The target was an HPt domain-containing protein from Gammaproteobacteria.

Target sequence: MLTTFSLYNQSTIYTGLPKDDLLMSALNLALLQELREFMEEDVFILVDEFELDTQARLDCLEKAIENKDAETLRTIAHTMKGGAAALGAENLSQHFRGLELRGRDASFQEIEQDFSNAKRCFAEAMRQIRGWLAQPL

Starting nanobody sequence: EVQLVESGGGLVQPGRSLTLSCAASGFTISNLFSGWYRQAPGKQRELVAAIYNEKIAYADSVKGRFTISRDNAKNSIYLQMNSLRPEDTALYYCAAFPVGRIATTYWGQGTQVTVSS

Computed backbone of the complex, before any changes:
């Protein structure tokens, strides 16, 4: 029953992408690998669920922003921050934290840029995660 | 409200032990993925120990020294940390996924463990 998490160096941890990293995802591949080794096939189900749920929550965030609903913005962004962190999508999690702080502070000036950046980071994170998971263990 | 609350961190000398606790309220942790993560300054977060279904696993760096357990009756998970080393210094977080849904992960606020002479 007890299993050792292995860190293996399949690829360099994506921490050194060019200046576009300010808008793009950087993955914690070691964490994602640990999850994959521990959960086996269930990790694919988690990634599918994460993508669908995050897209639905992004739609809710858009409406909260349109309505200047600060408490809904804070609450939804908080949940999305946690899910991204658990999956190892570290930059994505930071984008959602930024939106969470906007909701906490009821700060809506120029928030559409923050929201657009989060959506782009989400799309890139999903491409990177699925590309990595397509490789054999 | 739904939350996980960590406790048990502190400053200890190398070779000593600590027990971290993580109490869940507002939801039931049985049957969830439950884990301890840590993040040292300047490093990425790592999964230290996890329970999923009936399986338990540990990071290589802590195997044989750390033990994760879950007490469903107390709705809590624990991390027994023995033979602590300076490299175990980090902010420790517990986390759980409701019914295998990572998008709705519950996290604690973190508890600091510092191992120093």
């Amino acid at each position: 029953m007890l299993t050792t998490f292995s860190l293996y160096n399949q690829s360099t941890i994506y921490t050194g992408l060019p200046k576009d990293d300010l808008l793009m995802s950087a993955l914690n591949l070691a964490l994602l690998q640990e999850l994959r080794e521990f959960m086996e096939e269930d990790v694919f189900i988690l990634v599918d669920e994460f993508e669908l749920d995050t897209q639905a929550r992004l739609d809710c965030l858009e409406k909260a922003i349109e309505n200047k609903d600060a408490e809904t913005l804070r609450t939804i962004a908080h949940t999305m921050k946690g899910g991204a962190a658990a999956l190892g999508a570290e930059n994505l999690s930071q984008h959602f934290r930024g939106l969470e702080l906007r909701g906490r502070d009821a700060s809506f000036q120029e928030i559409e840029q923050d929201f657009s950046n989060a959506k782009r980071c989400f799309a890139e994170a999903m491409r990177q995660i699925r590309g990595w998971l397509a490789q054999p263990l | 409200e739904v939350q996980l609350v960590e406790s048990g961190g502190g400053l200890v000398q190398p070779g000593r032990s600590l027990t971290l606790s993580c109490a869940a309220s507002g939801f039931t942790i049985s049957n969830l993925f439950s884990g301890w993560y840590r993040q040292a300054p300047g490093k990425q977060r790592e999964l230290v120990a996890a329970i999923y279904n009936e399986k338990i696993a540990y990071a290589d760096s802590v195997k044989g020294r750390f033990t994760i357990s879950r007490d469903n009756a107390k709705n809590s998970i624990y991390l027994q940390m023995n033979s602590l080393r300076p490299e175990d210094t980090a902010l420790y977080y517990c986390a759980a996924f409701p019914v295998g849904r990572i998008a709705t992960t519950y996290w604690g606020q973190g508890t600091q463990v510092t191992v120093s002479s």

Every structure and outcome I'll describe came from computational prediction, and none was measured in an assay.

The first variant put valine in place of Tyr58, in the binder's CDR2 (I number sequentially along each chain). The tyrosine had only grazed the target's Leu2 and Phe5. According to the prediction, the mutation made the binder no better or worse at holding the target. Valine found no lasting contact, which suggested that this position contributed little, and the starting design stayed.

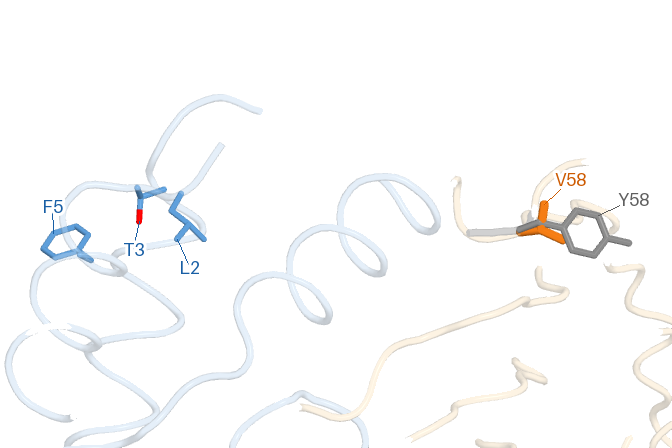
Valine in place of Tyr58 near target Leu2, Thr3 and Phe5, with the old side chain gray, the new one orange and target residues blue. Only one of the repeated predictions is pictured each time, with dashes for its possible hydrogen bonds; the text goes by what most predictions agree on, which may be fewer bonds.

Next came glutamine in place of Thr104, in CDR3, where threonine had brushed the target's Asp53 and Arg57. Relative to the starting design, this variant was predicted to bind better, and it was carried forward. Glutamine made only light contact with target Arg57 and Thr79. A longer polar side chain may have suited those polar neighbors, but the contacts did not clearly explain the gain.

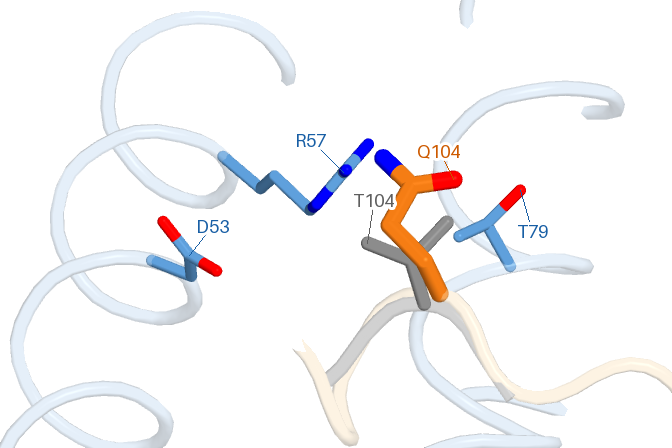
Glutamine in place of Thr104, with target Asp53, Arg57 and Thr79.

Then we had arginine in place of Ile102, a CDR3 residue nestled against the target's Leu46, Phe50, Ala86 and Leu87. If I had to sum up the prediction in a word, it'd be worse. The binder shifted, and arginine merely skimmed target Glu49. A charged group was probably a poor substitute on that hydrophobic patch, and isoleucine stayed.

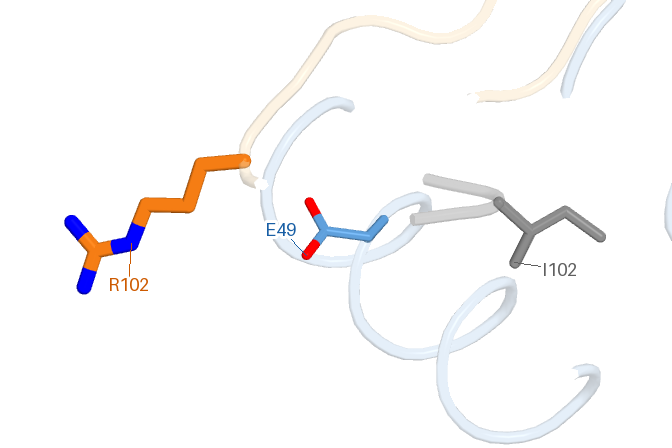
Arginine in place of Ile102 near target Glu49, with the old binder laid onto the new pose.

Back in CDR2, a variant put phenylalanine in place of Ala57, which had rested against the target's Phe38. The prediction made this binder better at holding the target, so it became the best design so far. The ring reached target Glu34 as well as Phe38, and the binder's Phe33 and Tyr52 regained their contact with Phe38. The larger side chain likely helped complete an aromatic cluster around that target residue.

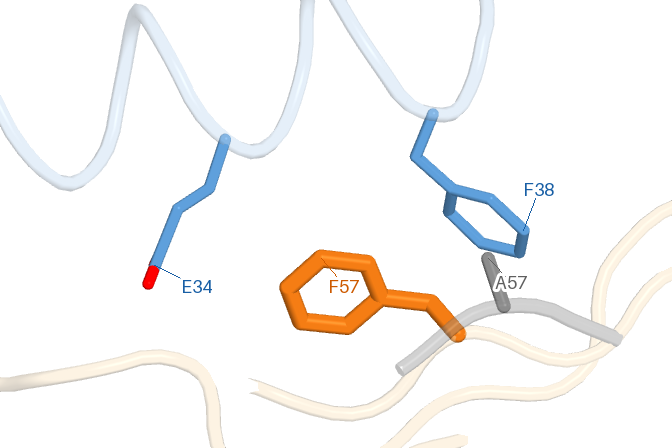
Phenylalanine in place of Ala57, with target Glu34 and Phe38.

What about histidine in place of Tyr52? This CDR2 tyrosine lay against the target's Phe38, Met39 and Asp42, and hydrogen-bonded to the aspartate. Relative to the best design so far, the variant was expected to bind worse, and it was set aside. Histidine kept the hydrogen bond and both hydrophobic contacts but no longer fitted closely against Asp42, so the larger ring seemed to matter too.

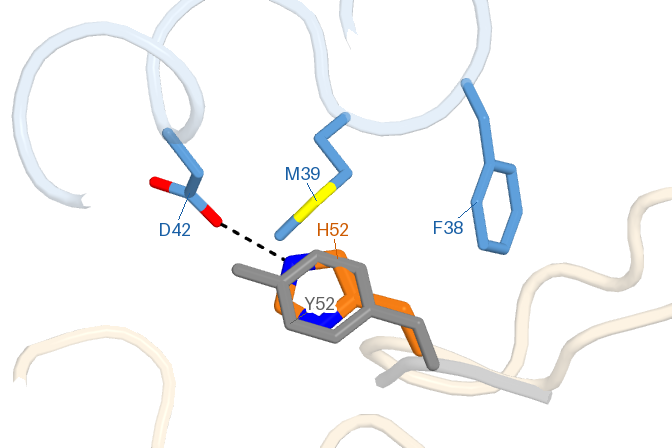
Histidine in place of Tyr52, with target Phe38, Met39 and Asp42.

In CDR3 came histidine in place of Arg101, which had lightly touched the target's Leu46 and Glu49. In a word, the computed outcome was worse, and arginine stayed. Histidine kept only a glancing contact with Glu49. That small change explained little, though a mostly neutral histidine may have given up some attraction to this acidic part of the target.

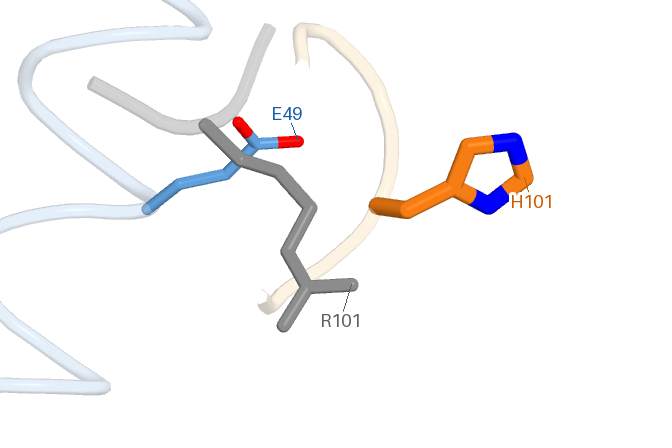
Histidine in place of Arg101 near target Glu49, with the old binder superimposed on the new pose.

Further along the loop was leucine in place of Thr105, whose side chain had sat against the target's Ala86. According to the prediction, this left the binder worse at holding the target, so it was dropped. Leucine reached target Phe50 and Gly83, and contacts appeared elsewhere, but the binder's Ile102 lost target Leu46, Ala86 and Leu87. The bulkier residue may have crowded its neighbor off that patch.

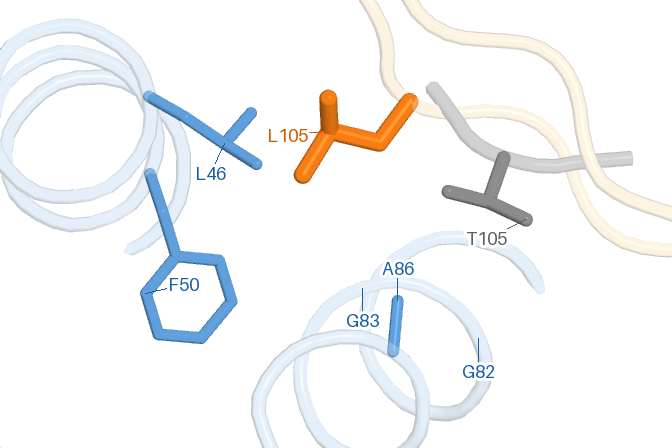
Leucine in place of Thr105, with target Leu46, Phe50, Gly82, Gly83 and Ala86.

Another variant had tyrosine in place of Asn53, a CDR2 residue just within reach of the target's Asp42. Against the best design so far, its predicted binding was worse, and asparagine remained. Tyrosine made the same faint contact and nothing more, so the contacts offered no explanation.

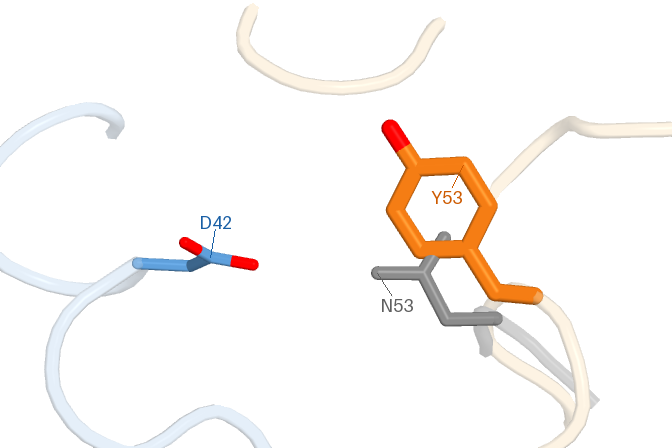
Tyrosine in place of Asn53, with target Asp42.

Then came methionine in place of Phe97, in CDR3, where the ring by now leaned on the target's Met39 and Leu46. My one word for this prediction would be better, and the variant became the best design so far. Methionine settled against target Leu46 and Ala86. In the binder's framework, Tyr37 now met target Ala86 and hydrogen-bonded to its backbone, while Arg45 reached target Ala85. The flexible chain perhaps let the framework sit closer, although binder Ile102 gave up Leu46 and Ala86.

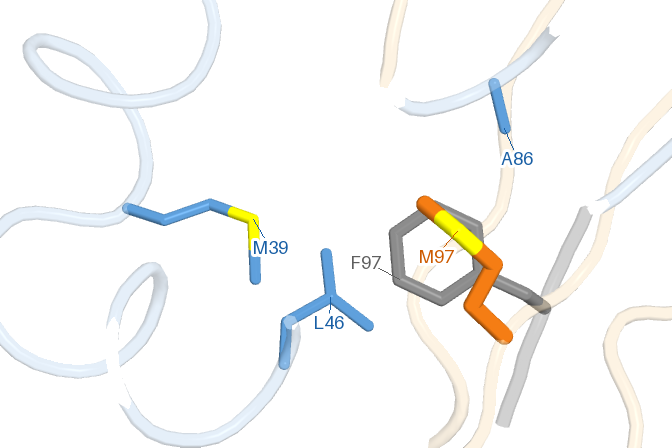
Methionine in place of Phe97, with target Met39, Leu46 and Ala86.

Next door was alanine in place of Pro98, which had only skimmed the target's Leu46 and Glu49. The prediction made this binder far worse at holding the target, so proline stayed. Alanine still brushed Glu49, but binder Tyr37 and Arg45 lost their new contacts with target Ala86 and Ala85. I suspect that proline's rigidity had helped hold CDR3 in shape.

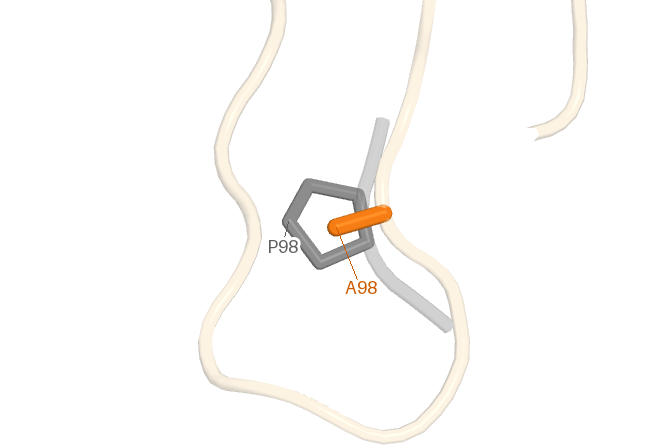
Alanine in place of Pro98, with no target residue close enough to be drawn.

One step along came isoleucine in place of Val99, which had pressed against the target's Ile45. Relative to the best design so far, the variant was predicted to bind far worse, and it was discarded. Isoleucine actually touched more, reaching target Met39, Ile45 and Leu46. However, binder Arg45 lost its salt bridge to target Glu90, and binder Trp107 its backbone hydrogen bond to target His78. The added bulk may have unseated the framework.

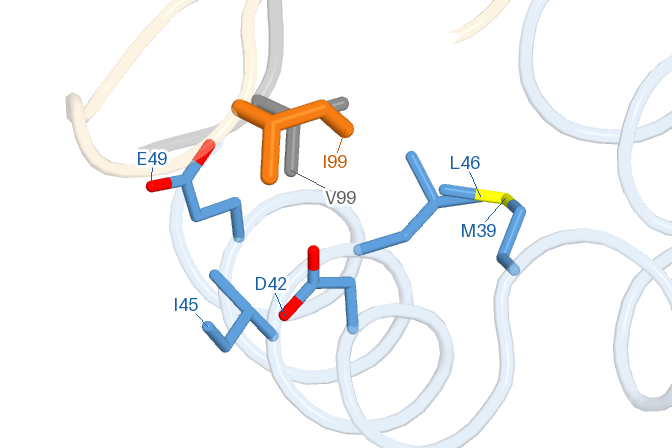
Isoleucine in place of Val99, with target Met39, Asp42, Ile45, Leu46 and Glu49.

Still in CDR3, we had tyrosine in place of Gly100, whose backbone had hydrogen-bonded to the target's Glu49. Summed up briefly, the prediction was far worse, and glycine stayed. Tyrosine lay against target Ile45, but the hydrogen bond was gone, as was binder Tyr37's hold on target Ala86. The loop probably needed a shape that glycine adopted more easily.

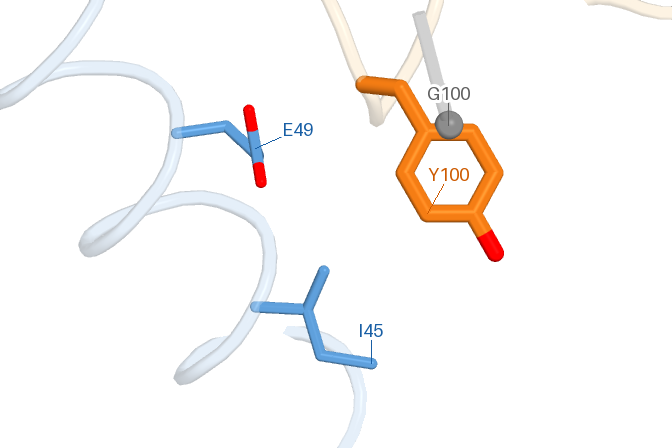
Tyrosine in place of Gly100 near target Ile45 and Glu49, with the old binder laid onto the new pose.

Arginine in place of Ile102 then came up in a different setting, with the isoleucine now lying along the target's Glu49, Leu52 and Asp53. According to the prediction, the mutation made the binder worse at holding the target, and it was not kept. The new residue formed a backbone hydrogen bond to Glu49, but no salt bridge with either acid. That apparently did not repay the lost packing.

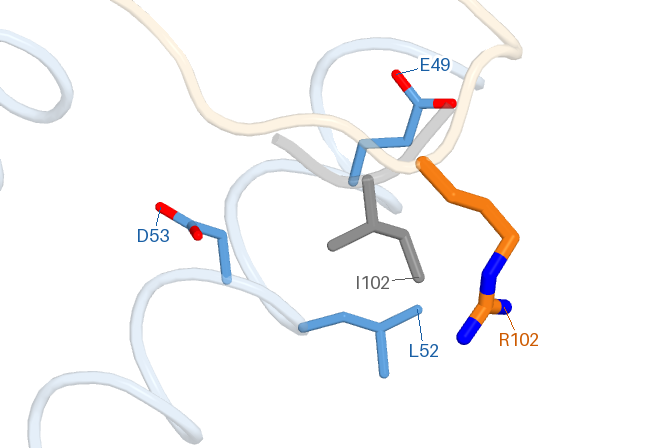
Arginine in place of Ile102, with target Glu49, Leu52 and Asp53.

Beside it came leucine in place of Arg101, whose backbone by this stage hydrogen-bonded to the target's Glu49. Compared with the best design so far, modelled binding was far worse, so arginine remained. The bond survived, but binder Gln104 lost contact with target Thr79, and binder Trp107 lost its bond to target His78. As with histidine here, removing a positive charge near an acidic surface was a plausible cause.

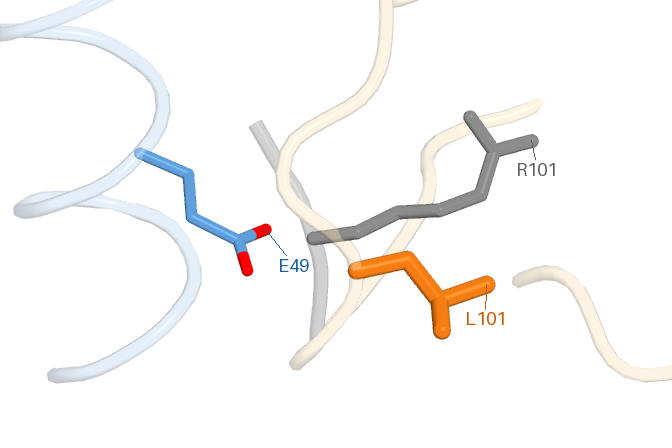
Leucine in place of Arg101, with target Glu49.

In CDR2, a variant put isoleucine in place of Phe57, the ring resting on the target's Glu34 and Phe38. My short summary of the prediction would be far worse, and phenylalanine stayed. Isoleucine kept only Phe38, and the salt bridges from binder Lys55 to target Glu40 and from binder Arg45 to target Glu90 disappeared. Together with the earlier alanine, this suggested a preference for a broad aromatic face.

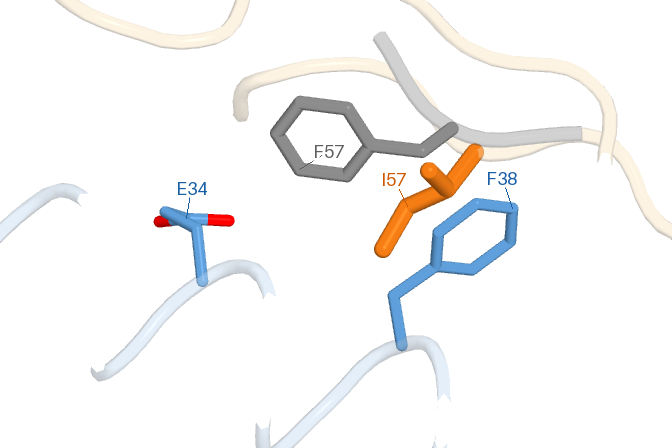
Isoleucine in place of Phe57, with target Glu34 and Phe38.

What about arginine in place of Gly100, the CDR3 residue bonded through its backbone to the target's Glu49? The prediction left this binder far worse at holding the target, and it was set aside. Arginine only grazed target Ile45, and the hydrogen bond vanished. Two quite different large side chains had now broken it, pointing to a need for glycine's small size or flexibility.

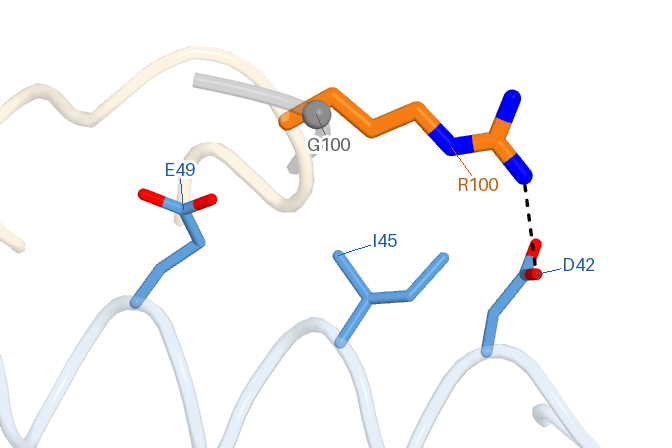
Arginine in place of Gly100, with target Asp42, Ile45 and Glu49.

Then there was leucine in place of Val99, the CDR3 partner of the target's Ile45. Relative to the best design so far, it was expected to bind far worse, so valine remained. Leucine made no consistent contact, and binder Arg45 again lost target Ala85 and Glu90. As with isoleucine, one extra carbon seemed more than this spot could comfortably take.

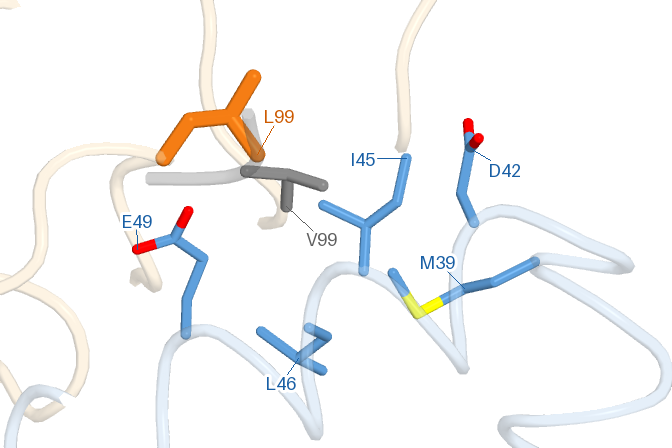
Leucine in place of Val99, with target Met39, Asp42, Ile45, Leu46 and Glu49.

Another variant had methionine in place of Lys55. This CDR2 lysine had lain against the target's Phe38, hydrogen-bonded to its backbone and formed a salt bridge with target Glu40. In short, the computed outcome was far worse, and lysine stayed. The binder could not be placed reliably, so I had no new contacts to interpret. Losing the charged amine behind both polar interactions was the likely cause.

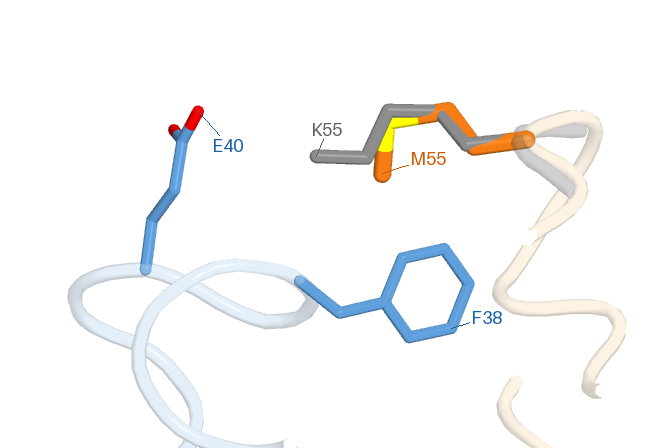
Methionine in place of Lys55 near target Phe38 and Glu40, with the variant laid onto the earlier design's pose.

The best design overall thus carried phenylalanine in place of Ala57, methionine in place of Phe97 and glutamine in place of Thr104. It was predicted to bind far better than the start, with a confidently modelled interface.

Its sequence: EVQLVESGGGLVQPGRSLTLSCAASGFTISNLFSGWYRQAPGKQRELVAAIYNEKIFYADSVKGRFTISRDNAKNSIYLQMNSLRPEDTALYYCAAMPVGRIAQTYWGQGTQVTVSS

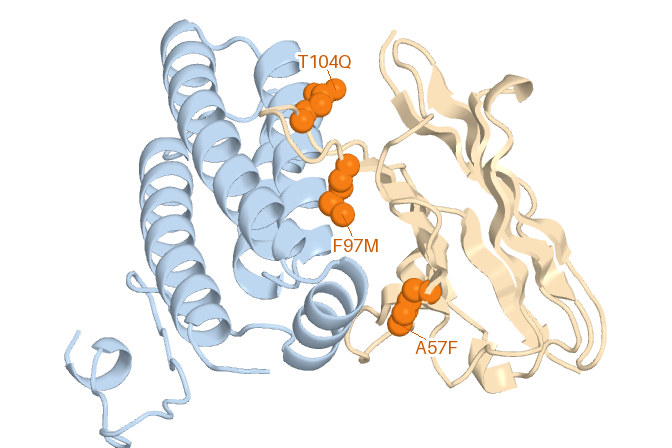
The whole final complex, with the target pale blue, the binder pale orange and the side chains that differ from the start as orange spheres.

So what did this target want from a binder? Around its Phe38, the predictions favored aromatic side chains, supplied by the binder's Phe33, Tyr52 and Phe57, with Lys55 alongside to pair with target Glu40. In CDR3, they favored a flexible, hydrophobic Met97 against target Leu46 and Ala86, a compact Val99 against target Ile45, and a nonpolar Ile102 by target Leu52. They also favored a long, polar Gln104, which in the final model hydrogen-bonded to target Arg57 and rested on target Thr79. The framework took part too, with Tyr37, Arg45 and Trp107 gathered around target Ala85 and Ala86, although those binder positions were never varied.

The predictions argued for keeping the binder's rigid Pro98, tiny Gly100 and positive Arg101, the stretch that presented its backbone to target Glu49. They argued against extra bulk at binder positions 53, 99, 100 and 105, smaller side chains at 52 and 57, arginine at 102, and loss of the positive charge at 55 or 101.